# Side-chain substitutions in a minibinder against a Helicobacter CinA domain

A binder at this site must fit a surface assembled from helices, a strand and loops, where nonpolar side chains lie among polar and charged ones. Covering the former releases water, but burying the latter without a partner costs energy. The target is a CinA C-terminal domain-containing protein from Helicobacter, and the binder has 85 residues.

Target sequence: MKSNCTKSSIVICADLAQSALVLLQNKGLKVGIAESCTGGLLVYHFTALDGASAVLDGAMITYANAIKSSWIGVSEENLRLYGAVSEPVVRQMCAGILSQSKADVALATSGIAGPSGGSVEKPVGSVFIGVQCKGEQAEIKYCHFGGDRHLVQSQSCAKALEMLISKLNS

Starting binder: GLEELKAASEKLTLAEQREAAKKLPLDDRFEFFEFAAVRLSEEYLAFPDPNSPEARRFFDEYQDFNDQMIRDLLAEIRRQRRRRQ

The two are predicted to dock like this:
Amino acid sequence: MKSNCTKSSIVICADLAQSALVLLQNKGLKVGIAESCTGGLLVYHFTALDGASAVLDGAMITYANAIKSSWIGVSEENLRLYGAVSEPVVRQMCAGILSQSKADVALATSGIAGPSGGSVEKPVGSVFIGVQCKGEQAEIKYCHFGGDRHLVQSQSCAKALEMLISKLNS
Amino acid sequence: GLEELKAASEKLTLAEQREAAKKLPLDDRFEFFEFAAVRLSEEYLAFPDPNSPEARRFFDEYQDFNDQMIRDLLAEIRRQRRRRQ
């Protein structure tokens, strides 16, 4: 195997998470995280860092639709109409984590990491990523990542962290 | 063919790769899409600073390519269904 993508993604996500942690800490802000397809990997990049407790109270891994609804308040109607991998659902995941925690900014991921679960219209690698500051509209990005399950998850984390950093610097 | 396009792809723009892929049979087009998507994901993750203007521009191009390839695949699937009917 000639690819070092797994090692590169670990290093890049760690660097991004460190940058996000410093920005959050300097601004006195807390992040809340709602994950689906990333399975806890996004929050792991924070908790792997010394000092994470200053900026992170918790995260929710709302993997099943019923759990998105019951834990974080995603409407059953949006899940039925648009599916879990959709802008309306990720927007509600952001709003829900802000409501359920005292976070000042939310990150949310929902997508299809594969190898199964894709369709022609939403193939494996289709991921919605959201960032939302309390009191503002969510910024949602619809991404199409390549690679196997782990590569899709890692790219999702890297993009989510980049979006957070960009939001904090704006 | 597929193997020739894979071998040449690093020397082609993404637009050229997309156009060349349209000449492939549908199954080979799916395979080229996955091949290109893996290569592009590796290239994206190799940027030393993902927040740099260069990395952000590359990300947008990479996403545009994937979106366009998906749309092309959908259009061809619909065309083949009409021919079968």

All structures and binding changes here are computed by a predictive model, and none is measured. Each round alters the template, meaning the best design so far. The first template is the starting binder, which the model cannot place reliably on the target.

## 1. Round at position 45

The thing to know about L to K at position 45 is that it leaves the predicted interaction essentially unchanged. A charged side chain replaces a hydrophobic one in binder helix 3, but neither version docks convincingly, so there are no contacts to compare. The template stays.

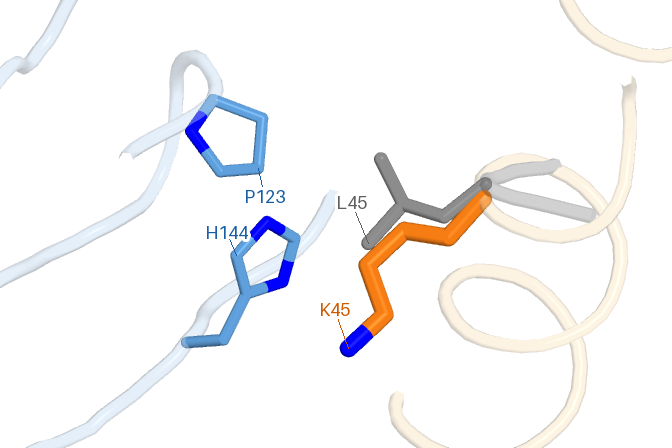
L to K at position 45 near target P123 and H144, with the old binder laid onto the new pose (old side chain gray, new orange, target residues blue). Here and below, any dashes link polar atoms that lie close in one sampled model; the text goes by what most predictions agree on, which may be fewer bonds.

## 2. Round at position 42

Relative to the template, E to S at position 42 gives a poorer predicted binder and is discarded. Both designs lack a dependable pose, so contacts offer no explanation. Serine favors helices less than glutamate does and may destabilize helix 3.

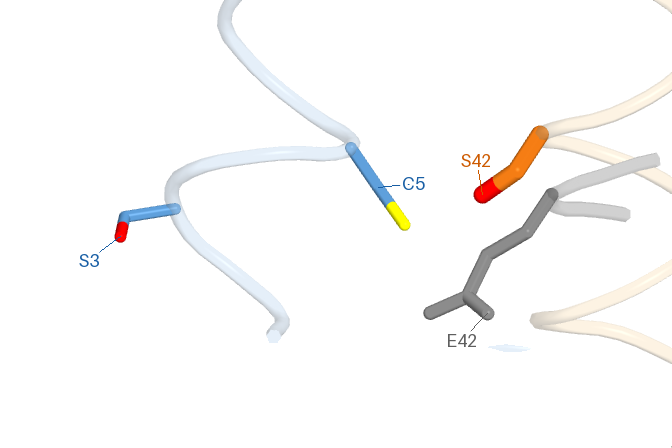
E to S at position 42, with target S3 and C5.

## 3. Round at position 50

The binder with P to L at position 50 is predicted to outbind the template by a wide margin and replaces it. A credible pose now emerges, with this loop leucine resting against I12 on a target helix. Leucine reaches farther than proline and frees the backbone, which plausibly lets the loop cover a hydrophobic patch.

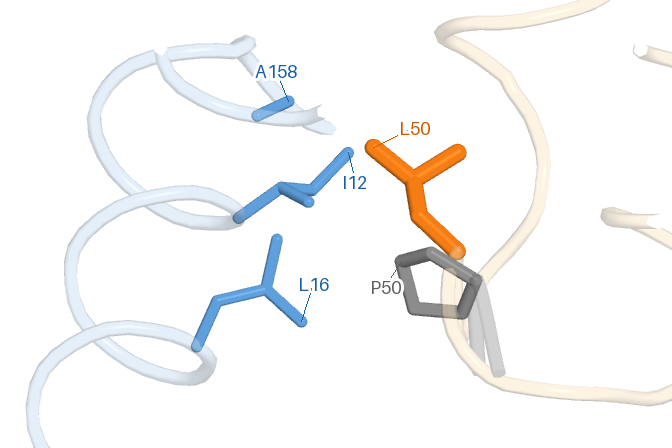
P to L at position 50, with target I12, L16 and A158.

## 4. Round at position 38

V to A at position 38 strengthens the predicted interaction and is carried forward. Valine in helix 3 grazes target G147, while alanine lightly touches both G146 and G147. Binder S41 gains a hydrogen bond to the target G146 backbone, although binder F59 loses its packing on target C143. The small, helix-favoring alanine probably lets the helix settle against this glycine loop.

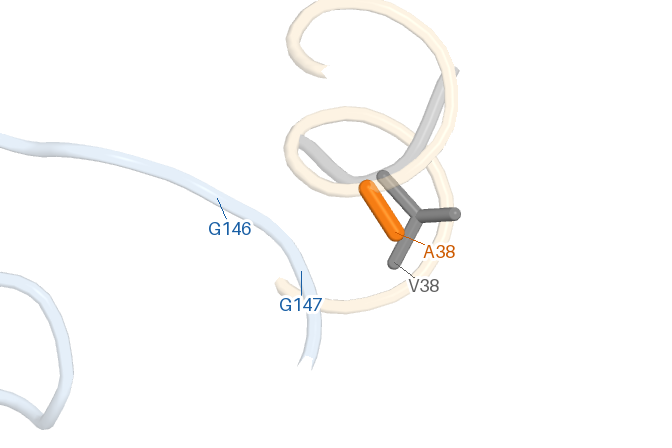
V to A at position 38, with target G146 and G147.

## 5. Round at position 42

Relative to the template, E to L at position 42 gives an equivalent predicted binder and is not kept. Glutamate only brushes target L151, and leucine packs against it to no evident benefit. Together with round 2, this suggests that helix preference may matter more here than charge or contact.

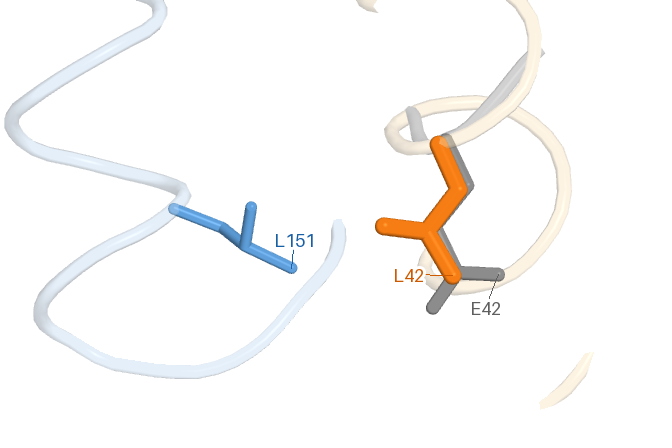
E to L at position 42, with target L151.

## 6. Round at position 74

The binder with L to I at position 74 is predicted to match the template, which is retained. Both isomers reach from helix 4 to the target loop residues V120 and E121. This contact appears to accept either branching pattern.

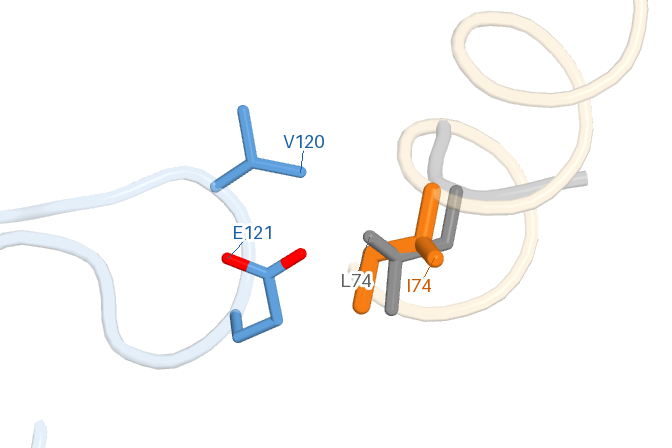
L to I at position 74, with target V120 and E121.

## 7. Round at positions 63 and 67

Q to L at position 63, combined with D to L at position 67, greatly weakens the predicted interaction, and the pair is rejected. In helix 4 of the template, Q63 lies against target C143 and H144 and hydrogen bonds to the H144 backbone, while D67 merely skims H144. The variant has no reliable pose. Leucine's inability to make that hydrogen bond is a likely cause, but the two effects cannot be separated.

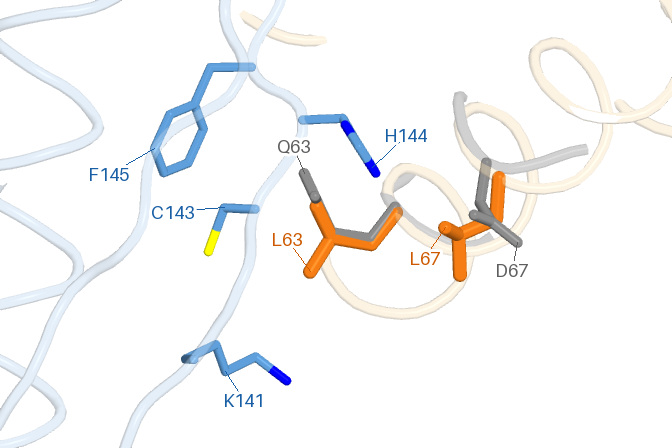
Q to L at position 63 and D to L at position 67, laid onto the earlier pose, with target K141, C143, H144 and F145.

## 8. Round at position 37

Relative to the template, A to I at position 37 gives a far poorer predicted binder and is dropped. Alanine in helix 3 just reaches target G146 and G147, whereas with isoleucine the docking becomes uncertain. A bulky, β-branched side chain probably lacks room against the glycine backbone.

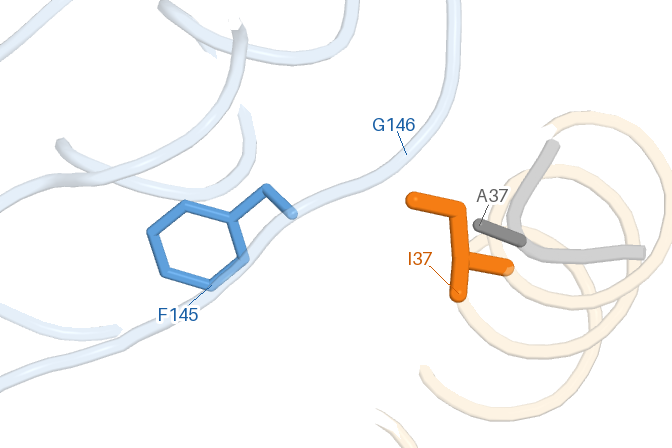
A to I at position 37, with target F145 and G146.

## 9. Round at position 66

The binder with N to K at position 66 is predicted to underperform the template severely and is set aside. Asparagine in helix 4 hydrogen bonds to the target H144 backbone, and the lysine variant finds no convincing placement. A short amide can both donate and accept hydrogen bonds, while lysine is long, charged and only a donor, so it likely fits this strand poorly.

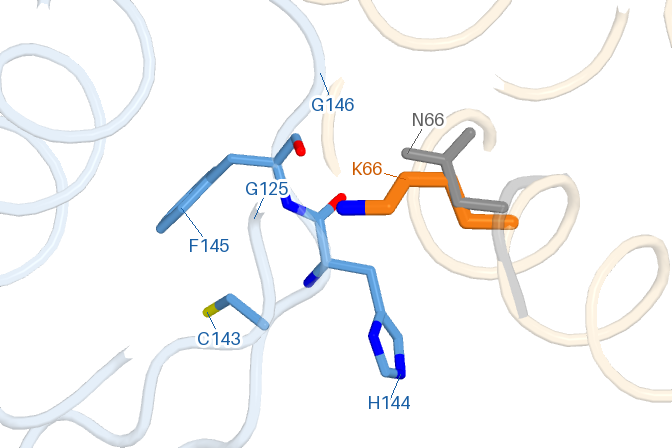
N to K at position 66, laid onto the earlier pose, with target G125 and C143 through G146.

## 10. Round at position 56

The thing to know about R to H at position 56 is that it leaves predicted binding about the same, so arginine stays. The salt bridge from helix 4 to target E162 becomes a hydrogen bond, and binder L45 loses its packing on target I12. A polar partner for E162 seems sufficient, even without a full charge.

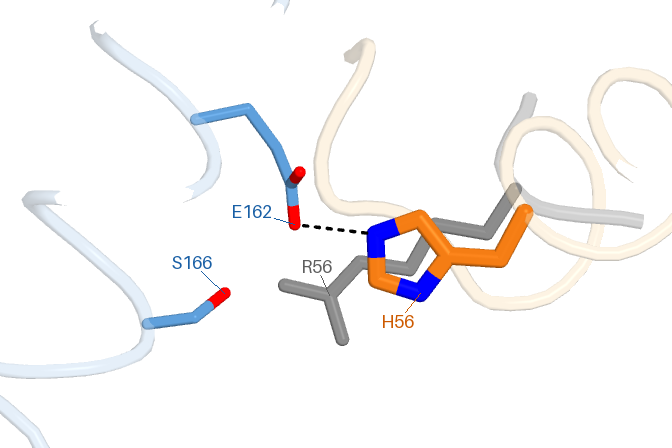
R to H at position 56, with target E162 and S166.

## 11. Round at position 38

Relative to the template, A to P at position 38 gives a much poorer predicted binder and is not adopted. Light contact with target G146 and G147 becomes firmer packing on G147. Binder S41 gains packing on target L151 and a hydrogen bond to Q155, and binder F59 regains target C143, while binder L50 leaves target L16, which it covers in the template. These mostly added contacts do not explain the decline. Proline lacks a backbone NH and may distort helix 3.

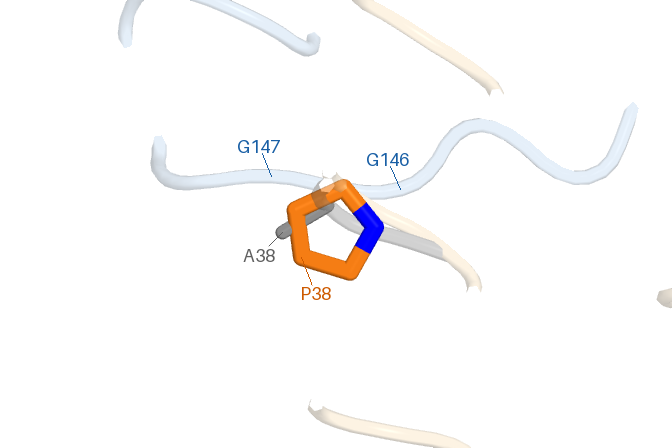
A to P at position 38, with target G146 and G147.

## 12. Round at position 59

The binder with F to H at position 59 is predicted to fall far short of the template, so phenylalanine remains. From helix 4, it packs against target F145 and K159, whereas histidine keeps only K159. The smaller, more polar ring is probably a poor partner for the nonpolar F145.

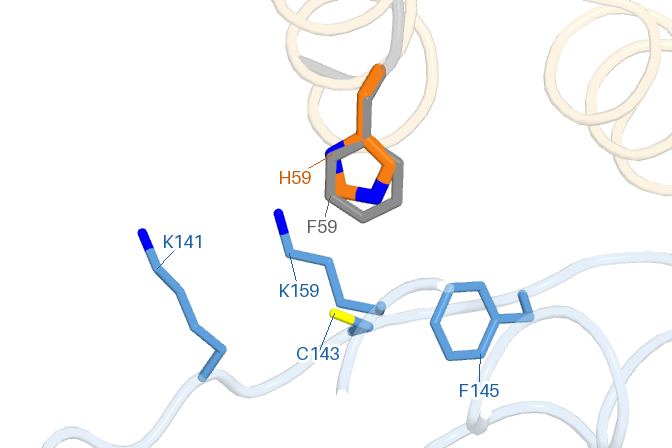
F to H at position 59, with target K141, C143, F145 and K159.

## 13. Round at position 50

L to Q at position 50 sharply weakens the predicted interaction and is rejected. The template's leucine sits on target L16, and with glutamine the model no longer settles on a pose. The two are similar in size, which suggests that the gain in round 3 depends on hydrophobicity and not simply on removing proline.

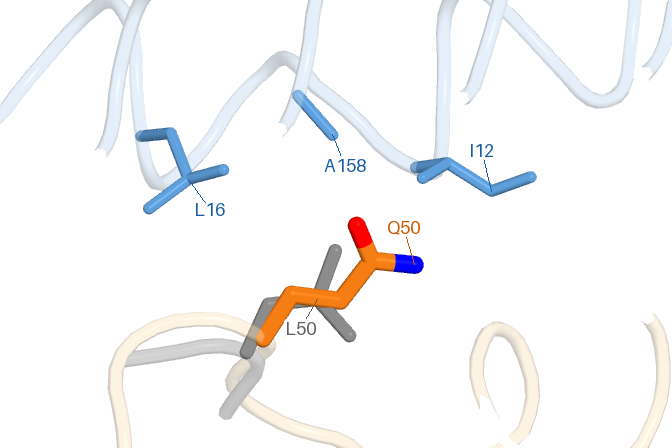
L to Q at position 50, laid onto the earlier pose, with target I12, L16 and A158.

## 14. Round at positions 37 and 45

Relative to the template, A to N at position 37 together with L to Q at position 45 gives a far poorer predicted binder, and neither is kept. A37 lies close to target G146 and G147, and L45 packs on target I12 and Q155, but the variant cannot be placed with confidence. Asparagine may crowd the glycines, as inferred for isoleucine, or glutamine may forfeit hydrophobic packing. Neither is tested alone.

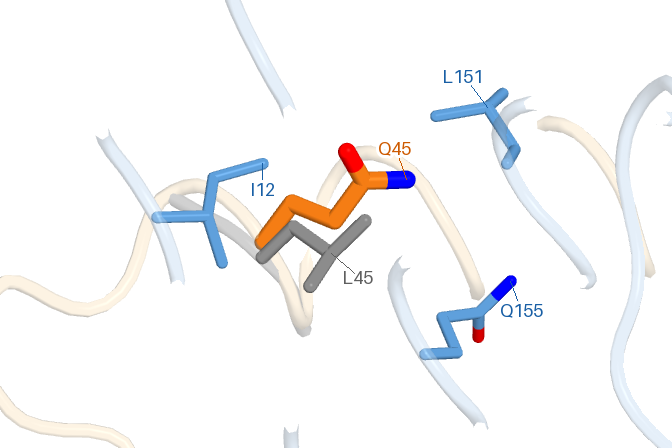
L to Q at position 45, laid onto the earlier pose, with target I12, L151 and Q155.

## 15. Round at positions 44 and 45

The binder with Y to W at position 44 and L to M at position 45 is predicted to outbind the template and takes its place. Tyrosine in helix 3 only grazes target Q155, whereas tryptophan lies across Q155, A158 and K159. Methionine gives up leucine's contact with target I12, keeps Q155, and adds S9, S154 and A158.

Elsewhere, binder S41 packs on target L151, binder N51 meets target E162 and hydrogen bonds to its backbone, and binder L50 leaves target L16. A broad ring and a flexible nonpolar chain plausibly cover these target helices more fully, although neither can be credited alone.

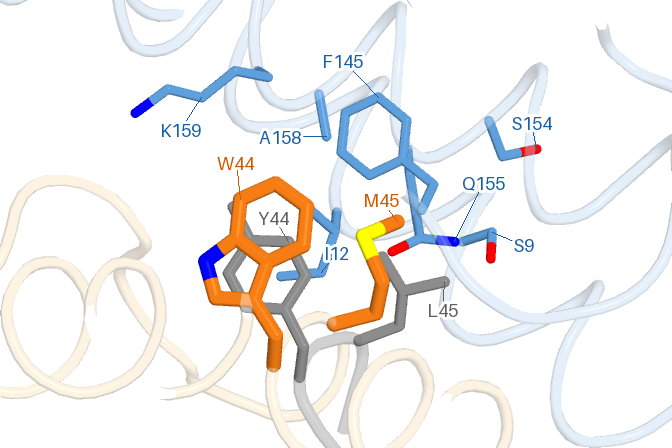
Y to W at position 44 and L to M at position 45, with target S9, I12, F145, S154, Q155, A158 and K159.

## The best design and what the target favors

The best design carries A38, W44, M45 and L50. It has a confidently modelled interface and is predicted to bind far better than the starting binder.

Final binder: GLEELKAASEKLTLAEQREAAKKLPLDDRFEFFEFAAARLSEEWMAFPDLNSPEARRFFDEYQDFNDQMIRDLLAEIRRQRRRRQ

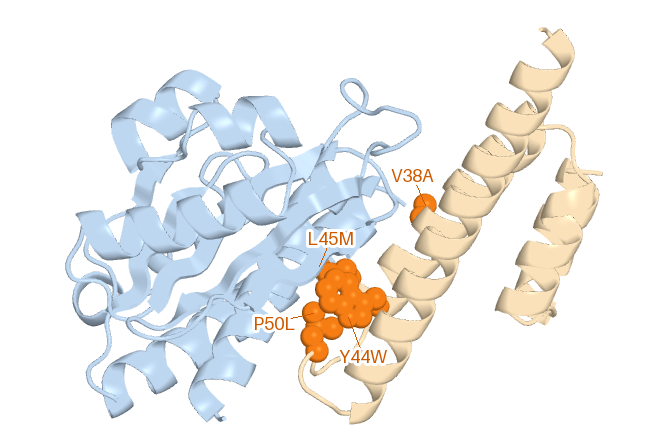
The final complex, with the target pale blue, the binder pale orange and side chains that differ from the start as orange spheres.

The predictions favor nonpolar coverage of the target's helices, with binder L50 near target I12 and L16, and binder W44 and M45 together around target Q155 and A158. They also favor a hydrophobic ring at binder position 59 against target F145.

Along the target strand, they favor keeping the amides of binder Q63 and N66, which hydrogen bond to the H144 backbone. Beside target G146 and G147, alanine is the preferred residue among those tried at binder positions 37 and 38. Binder positions 56 and 74 tolerate the conservative changes tested, and position 42 accepts glutamate or leucine.

The predictions disfavor bulk or proline beside the glycine loop, polar replacements at binder positions 50 and 59, and lysine at position 66. Added hydrophobic contact does not by itself ensure a predicted gain.